Biochemist: The target is a thioredoxin family protein from Cytophagales: MKKASATQPNTALRSAQSAVLLIFFMPANLNTHPHRALLTALAESIQAQFGSHLRVLQIDEVENPDVMSSFGITETPTFVLVKQGVELWRQVGICTEKVLVSLIRQHLTDNK

The starting antibody Fv, numbered sequentially along each chain, is: VH: QVQLQESGPGLVAPSQSLSITCTVSGFPLRYYPINWVRQPPGKGLEWLGMIASDGITEYNSALKSRLSISKDNSKSQVFLKMNSLHTDDTARYYCARLRNYGMAYWGQGTTVTVSS VL: DIVLTQSPASLSASVGETVTITCRASGNVKKLLAWYQQKQGKSPQLLVYYASSLADGVPSRFSGSGSGTQYSLKINSLQPDDFGSYYCQHQYTPPTFGGGTKLEIK

Structural biologist: Every structure and outcome here is a computed prediction, not a measurement.

Biochemist: Is the heavy Ser53→Asn/heavy Leu98→Gln/heavy Tyr101→Phe variant a stronger or weaker binder than the starting design?

Structural biologist: Predicted to be far weaker. In CDR-H2, heavy Ser53 hydrogen-bonds to target Trp89, Arg90 and Gln91, whereas Asn keeps only the bond to the Arg90 backbone. In CDR-H3, Gln98 gains a bond to the target Ile94 backbone, and Phe101 trades target Pro77 for Met26, Leu38 and Leu39. The thinner hydrogen-bond network may outweigh those gains.

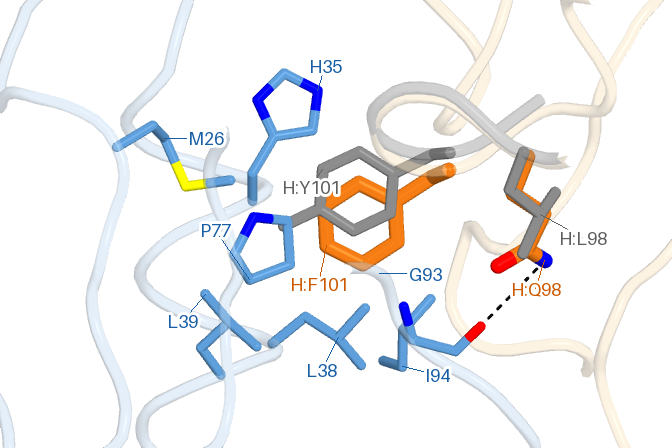
Heavy Tyr101→Phe and Leu98→Gln near target Met26, His35 and Ile94, with old side chains gray, new ones orange and target residues blue. Here and below, any dashes link polar atoms that lie close in one sampled model; the description keeps to bonds found in a majority of the models.

Biochemist: Does heavy Ser53→Ala/heavy Glu58→Ser/heavy Tyr101→Phe bind more tightly or loosely than the parent?

Structural biologist: More loosely, by prediction. Without a hydroxyl, heavy Ala53 hydrogen-bonds only through its backbone, to target Gln91. Heavy Ser58 loses Glu's contact with target Val99, while Phe101 keeps Tyr's partners and adds target Met26. Both trials alter heavy 53 and 101, so neither position can be blamed alone.

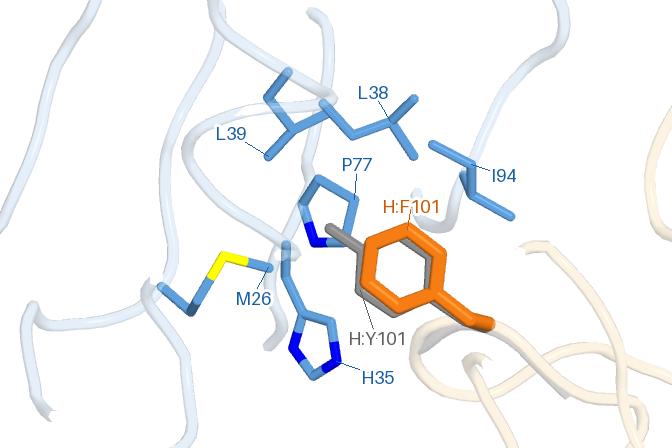
Heavy Tyr101→Phe among target Met26, His35, Pro77 and Ile94.

Biochemist: True or false: heavy Tyr32→Trp weakens binding.

Structural biologist: True, and the predicted drop is large. Heavy Tyr32, in CDR-H1, rests against Val92 on the target's strand. With Trp, no reliable binding arrangement emerges, perhaps because the double ring is too bulky there.

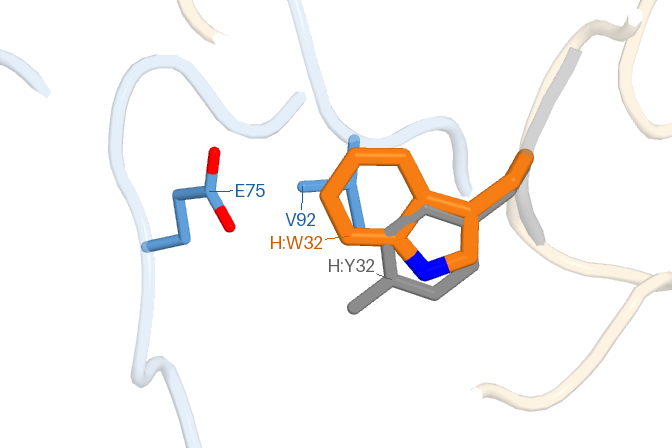
Heavy Tyr32→Trp beside target Glu75 and Val92.

Biochemist: Suppose I claim that heavy Ile56→Gln/heavy Leu98→Gln/light Tyr50→Phe binds about as well as the parent.

Structural biologist: False; it is predicted to bind better and becomes the parent. Heavy Gln56 keeps Ile's packing on helical target Ser102 and Leu103, and its amide adds hydrogen bonds to Ser102 and Gln106. Heavy Gln98 bonds to the target Ile94 backbone, which Leu only grazed. In CDR-L2, Phe50 loses the bond to the target Pro34 backbone but stays against Pro34 and His35. The new polar contacts plausibly help, though no mutation is isolated.

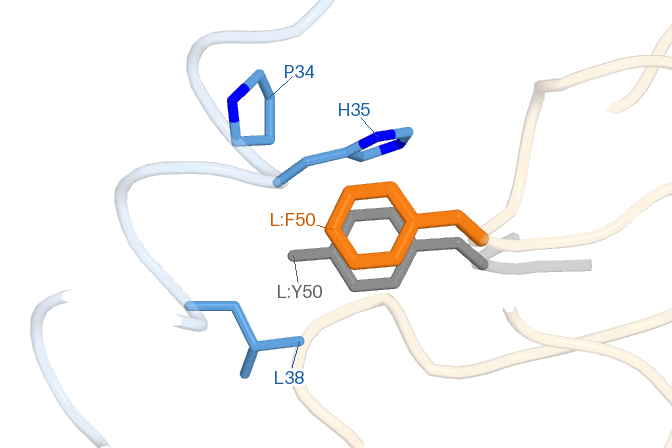
Light Tyr50→Phe beside target Pro34, His35 and Leu38.

Biochemist: Stronger or weaker with heavy Pro33→Ile/light Leu32→Ile/light Phe50→Tyr?

Structural biologist: Weaker, as modelled. Heavy Ile33 extends Pro's contact with target Gln91 to Gly93, Ile94 and Cys95. Light Ile32 still meets target Leu38, and light Tyr50 regains its bond to target Pro34. Heavy Tyr101 loses target Pro77, but these mostly richer contacts don't explain the decline.

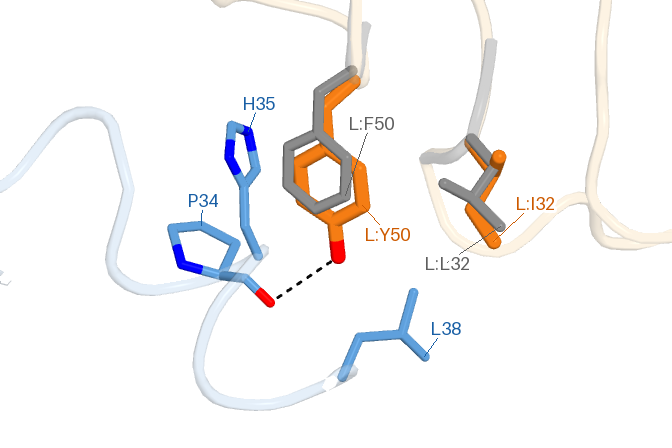
Light Phe50→Tyr and Leu32→Ile near target Pro34, His35 and Leu38.

Biochemist: Is heavy Tyr31→Ser tighter or looser than the parent?

Structural biologist: The prediction is looser. Like Tyr, this CDR-H1 Ser touches target Arg90 and pairs backbone to backbone with Val92. Elsewhere, heavy Gln98 loses its bond to target Ile94, while heavy Tyr32 gains one to target Glu75. The cost may be indirect.

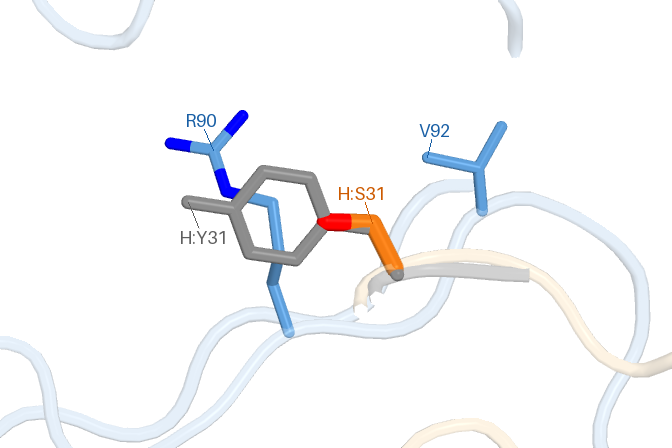
Heavy Tyr31→Ser beside target Arg90 and Val92.

Biochemist: True or false: heavy Asp54→Gln makes a weaker binder.

Structural biologist: False, predicted binding strengthens, and this becomes the parent. In CDR-H2, Asp lies against target Leu103 and His107; Gln lies against Trp89 and Leu103. A longer, uncharged side chain probably suits that largely hydrophobic surface. Heavy Tyr32 also gains a bond to target Glu75 and heavy Tyr101 reaches target Met26, although the bonds from heavy Ser53 to target Trp89 and heavy Gln56 to target Ser102 disappear.

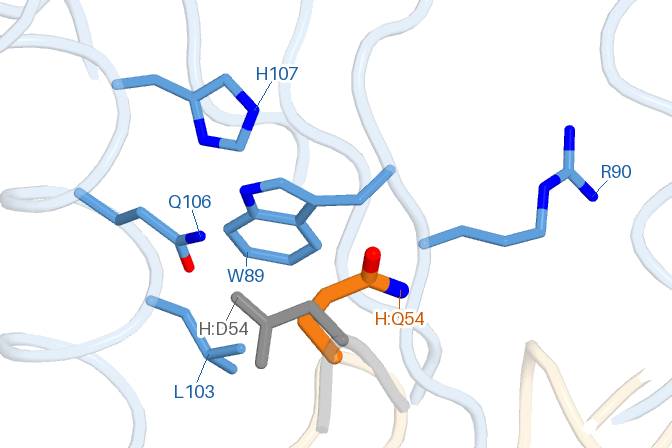
Heavy Asp54→Gln near target Trp89, Leu103 and His107.

Biochemist: Would it be true to call heavy Asn100→Phe/light Leu32→Pro/light Thr93→Tyr about equal to the parent?

Structural biologist: True, their predicted binding is similar, so the parent stays. Heavy Asn100 only brushes target Thr76, and Phe finds no lasting partner. Light 32 swaps target Leu38 for His35, and light 93, in CDR-L3, stays on target Thr96. Light Tyr92 picks up target Ile94. The added rings seem to bring little.

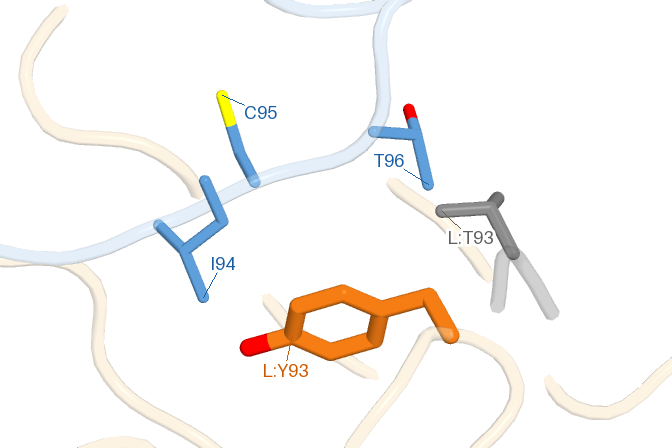
Light Thr93→Tyr near target Ile94, Cys95 and Thr96.

Biochemist: Is heavy Tyr31→Gly a stronger or weaker binder?

Structural biologist: Neither; it is computed to be about on par, and is not kept. Gly gives up the packing on target Arg90 but preserves the backbone bond to Val92, suggesting the ring is dispensable. Why Ser fared worse, in an earlier parent, remains unclear.

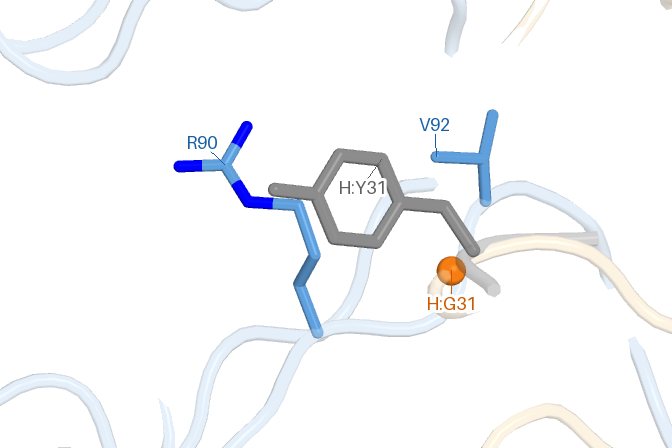
Heavy Tyr31→Gly beside target Arg90 and Val92.

Biochemist: Tighter or looser with heavy Tyr32→Arg/heavy Ser53→Tyr/light Phe50→Leu?

Structural biologist: Far looser in prediction, with no dependable model of the complex. In the parent, heavy Tyr32 engages target Glu75 and Val92, heavy Ser53 bonds to target Arg90 and Gln91, and light Phe50 covers target Pro34, His35 and Leu38. A ring replacing the small Ser could crowd the strand, but all three sites change together.

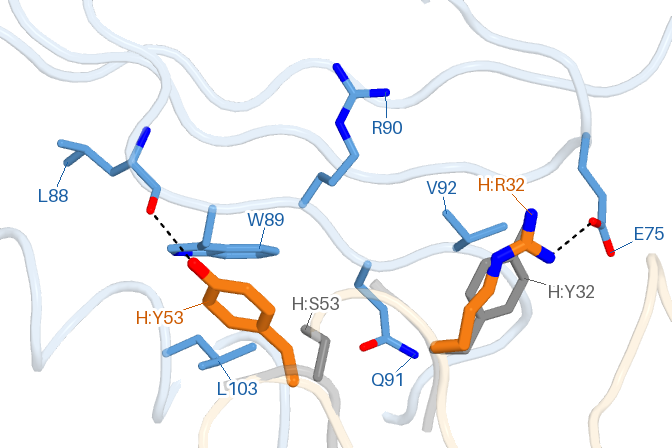
Heavy Ser53→Tyr and Tyr32→Arg near target Glu75, Gln91 and Val92.

Biochemist: True or false: heavy Arg97→Tyr/heavy Arg99→His/light Leu32→Met weakens binding.

Structural biologist: True, it is predicted to be much weaker. In CDR-H3, Arg97 forms a salt bridge with Glu75 in a target loop, which Tyr hardly reaches. Heavy His99 packs on Glu75, more than Arg does, and bonds to the target Thr76 and Ile94 backbones. Light Met32 keeps target Leu38. Leaving Glu75 without a positive partner is the likeliest cost.

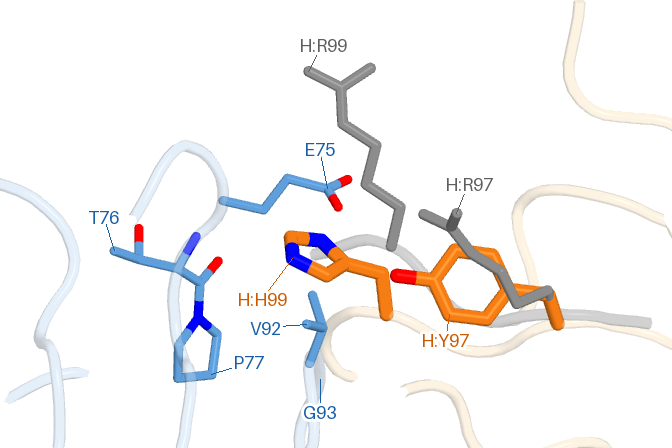
Heavy Arg99→His and Arg97→Tyr around target Glu75, Thr76 and Val92.

Biochemist: My claim is that heavy Gln54→Leu and the parent bind about equally.

Structural biologist: False; the variant is expected to bind worse. Leu keeps target Trp89 and Leu103 and adds His107, while heavy Tyr32 loses its bond to target Glu75. Since Gln outperforms both Asp and Leu, the site may prefer a neutral but polar tip.

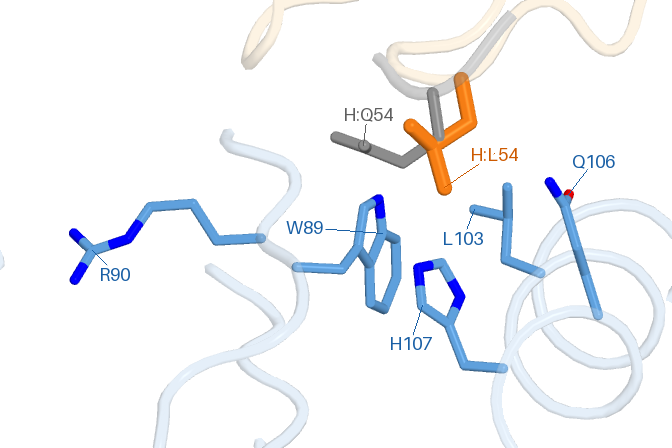
Heavy Gln54→Leu near target Trp89, Leu103 and His107.

Biochemist: Is heavy Tyr31→Gln/heavy Ala52→Leu/light Phe50→Asn stronger or weaker than the parent?

Structural biologist: Much weaker, the prediction says. Heavy Gln31 keeps Tyr's contacts. Heavy Leu52, in CDR-H2, presses on target Gln91 and Val99, which Ala only skims. Light Asn50 hydrogen-bonds to target His35 but abandons Pro34 and Leu38. Crowding next to heavy Ser53 or the lost aromatic packing could be responsible.

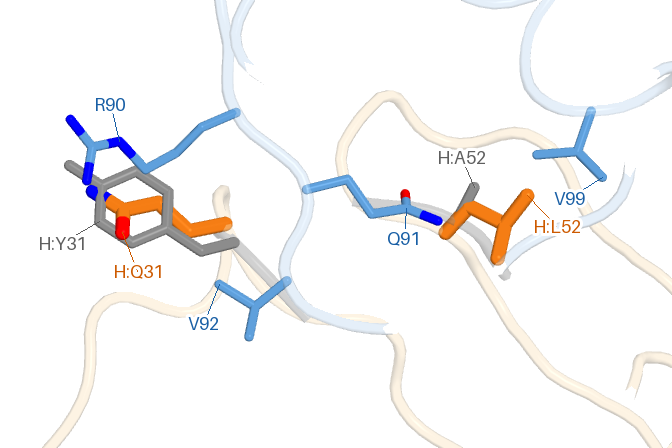
Heavy Tyr31→Gln and Ala52→Leu near target Arg90, Gln91, Val92 and Val99.

Biochemist: Does light Phe50→Tyr bind more tightly or more loosely?

Structural biologist: Neither; predicted affinity matches the parent, so Phe stays. The ring moves from target Pro34, His35 and Leu38 to Thr32. Such a shift at no apparent cost suggests a forgiving part of the interface.

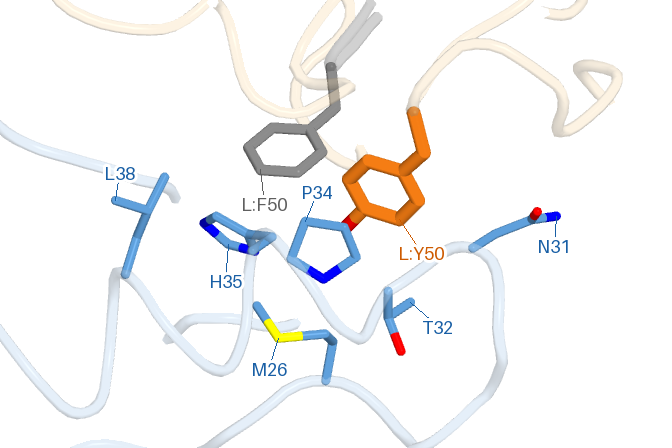
Light Phe50→Tyr near target Thr32, Pro34, His35 and Leu38.

Biochemist: True or false: heavy Pro33→Ile/heavy Met103→Phe/light Leu32→Glu weakens binding.

Structural biologist: False, it is modelled as stronger and becomes the parent. Heavy Ile33 reaches beyond target Gln91 to Gly93 and Ile94. In CDR-L1, Glu32 keeps target Leu38 and adds packing and a hydrogen bond with His35, whose ring can donate to a carboxylate. Heavy 103 has no stable target contact either way. Ile33 also appeared in a losing combination, so the credit stays with the set.

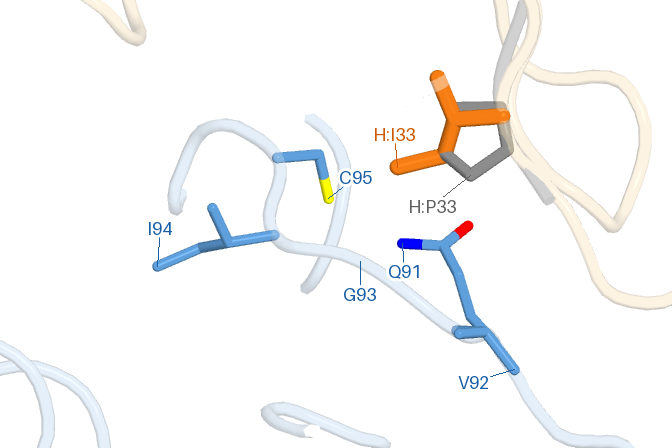
Heavy Pro33→Ile along target Gln91, Gly93 and Ile94.

Biochemist: Suppose I claim that heavy Tyr32→Lys/heavy Ser53→Lys/light Thr93→Ser is about level with the parent.

Structural biologist: False; predicted binding is far worse, and the complex cannot be placed reliably. The parent has heavy Tyr32 on target Val92, heavy Ser53 bonded to target Gln91, and light Thr93 on target Thr96. Long, charged lysines probably fit poorly against that strand, especially near target Arg90.

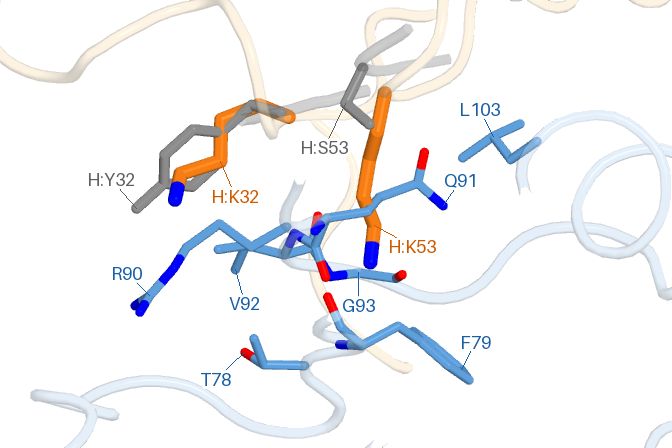
Heavy Ser53→Lys and Tyr32→Lys, laid onto the parent's pose, near target Arg90, Gln91 and Val92.

Biochemist: Stronger or weaker with heavy Arg30→Tyr/heavy Tyr31→Gln/light Phe50→Ser?

Structural biologist: Neither, by prediction, and the parent stands. Heavy 30 only grazes target Arg90 as either residue, and heavy Gln31 preserves the backbone bond to target Val92. Light Ser50 still touches target His35 and gains a hydrogen bond to it as light Glu32 loses one. This tolerance makes heavy Leu52 the likelier culprit in the earlier Gln31 combination.

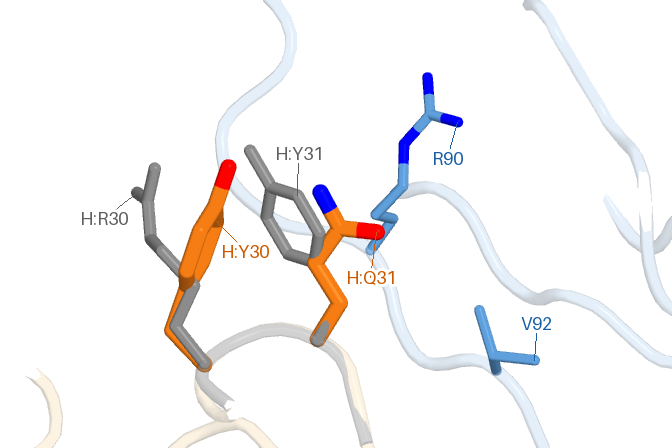
Heavy Tyr31→Gln and Arg30→Tyr beside target Arg90 and Val92.

Biochemist: Is heavy Tyr32→Val tighter or looser than the parent?

Structural biologist: Looser, as computed. Tyr packs against target Val92, while the shorter Val scarcely reaches it. With Trp also faring badly, this site seems to need a side chain of Tyr's size and shape.

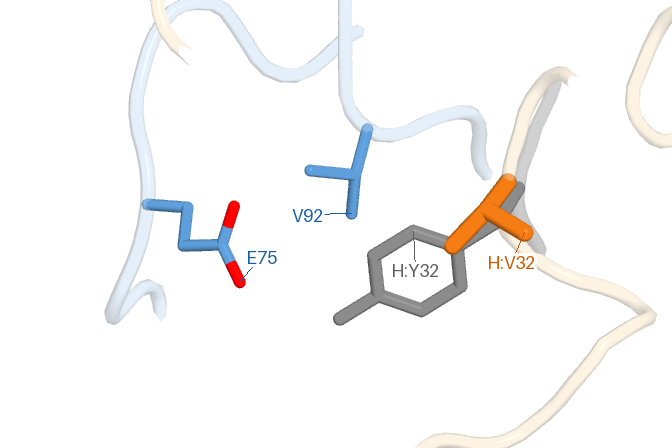
Heavy Tyr32→Val beside target Glu75 and Val92.

Biochemist: Which design is best overall?

Structural biologist: The one carrying heavy Pro33→Ile/Asp54→Gln/Ile56→Gln/Leu98→Gln/Met103→Phe and light Leu32→Glu/Tyr50→Phe. It is predicted to bind far better than the start, with a confidently modelled interface: VH: QVQLQESGPGLVAPSQSLSITCTVSGFPLRYYIINWVRQPPGKGLEWLGMIASQGQTEYNSALKSRLSISKDNSKSQVFLKMNSLHTDDTARYYCARQRNYGFAYWGQGTTVTVSS VL: DIVLTQSPASLSASVGETVTITCRASGNVKKELAWYQQKQGKSPQLLVYFASSLADGVPSRFSGSGSGTQYSLKINSLQPDDFGSYYCQHQYTPPTFGGGTKLEIK

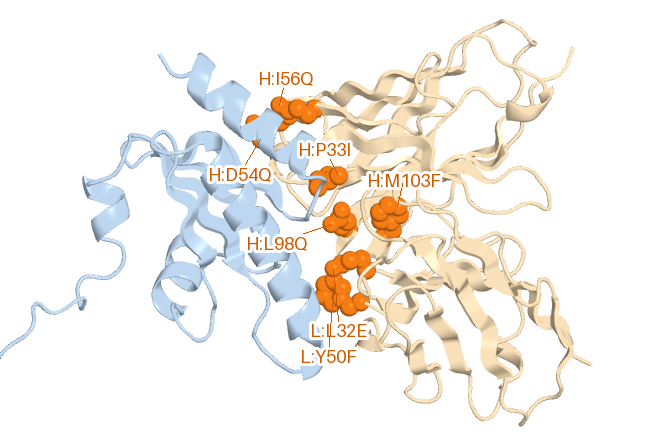
The whole final complex, target pale blue and binder pale orange, with side chains that differ from the start as orange spheres.

Biochemist: What does this target want from a binder?

Structural biologist: The predictions favor a close fit along the target strand from Trp89 to Val92: a backbone bond from heavy 31, Tyr at heavy 32, a small hydrogen-bonding Ser at heavy 53, and neutral, polar Gln at heavy 54. They also favor Arg at heavy 97 opposite target Glu75, with heavy Tyr101 against target Met26, Pro77 and Ile94.

With less certainty, since these arrive in combinations, they favor Gln at heavy 56 and 98, bonding to target Gln106 and the Ile94 backbone, Ile at heavy 33, and light Glu32 beside target His35. Heavy 30 and light 50 appear more tolerant.

They argue against replacing heavy Tyr32, adding bulk at heavy 52 or 53, putting Asp or Leu at heavy 54, and removing the positive charge that faces target Glu75.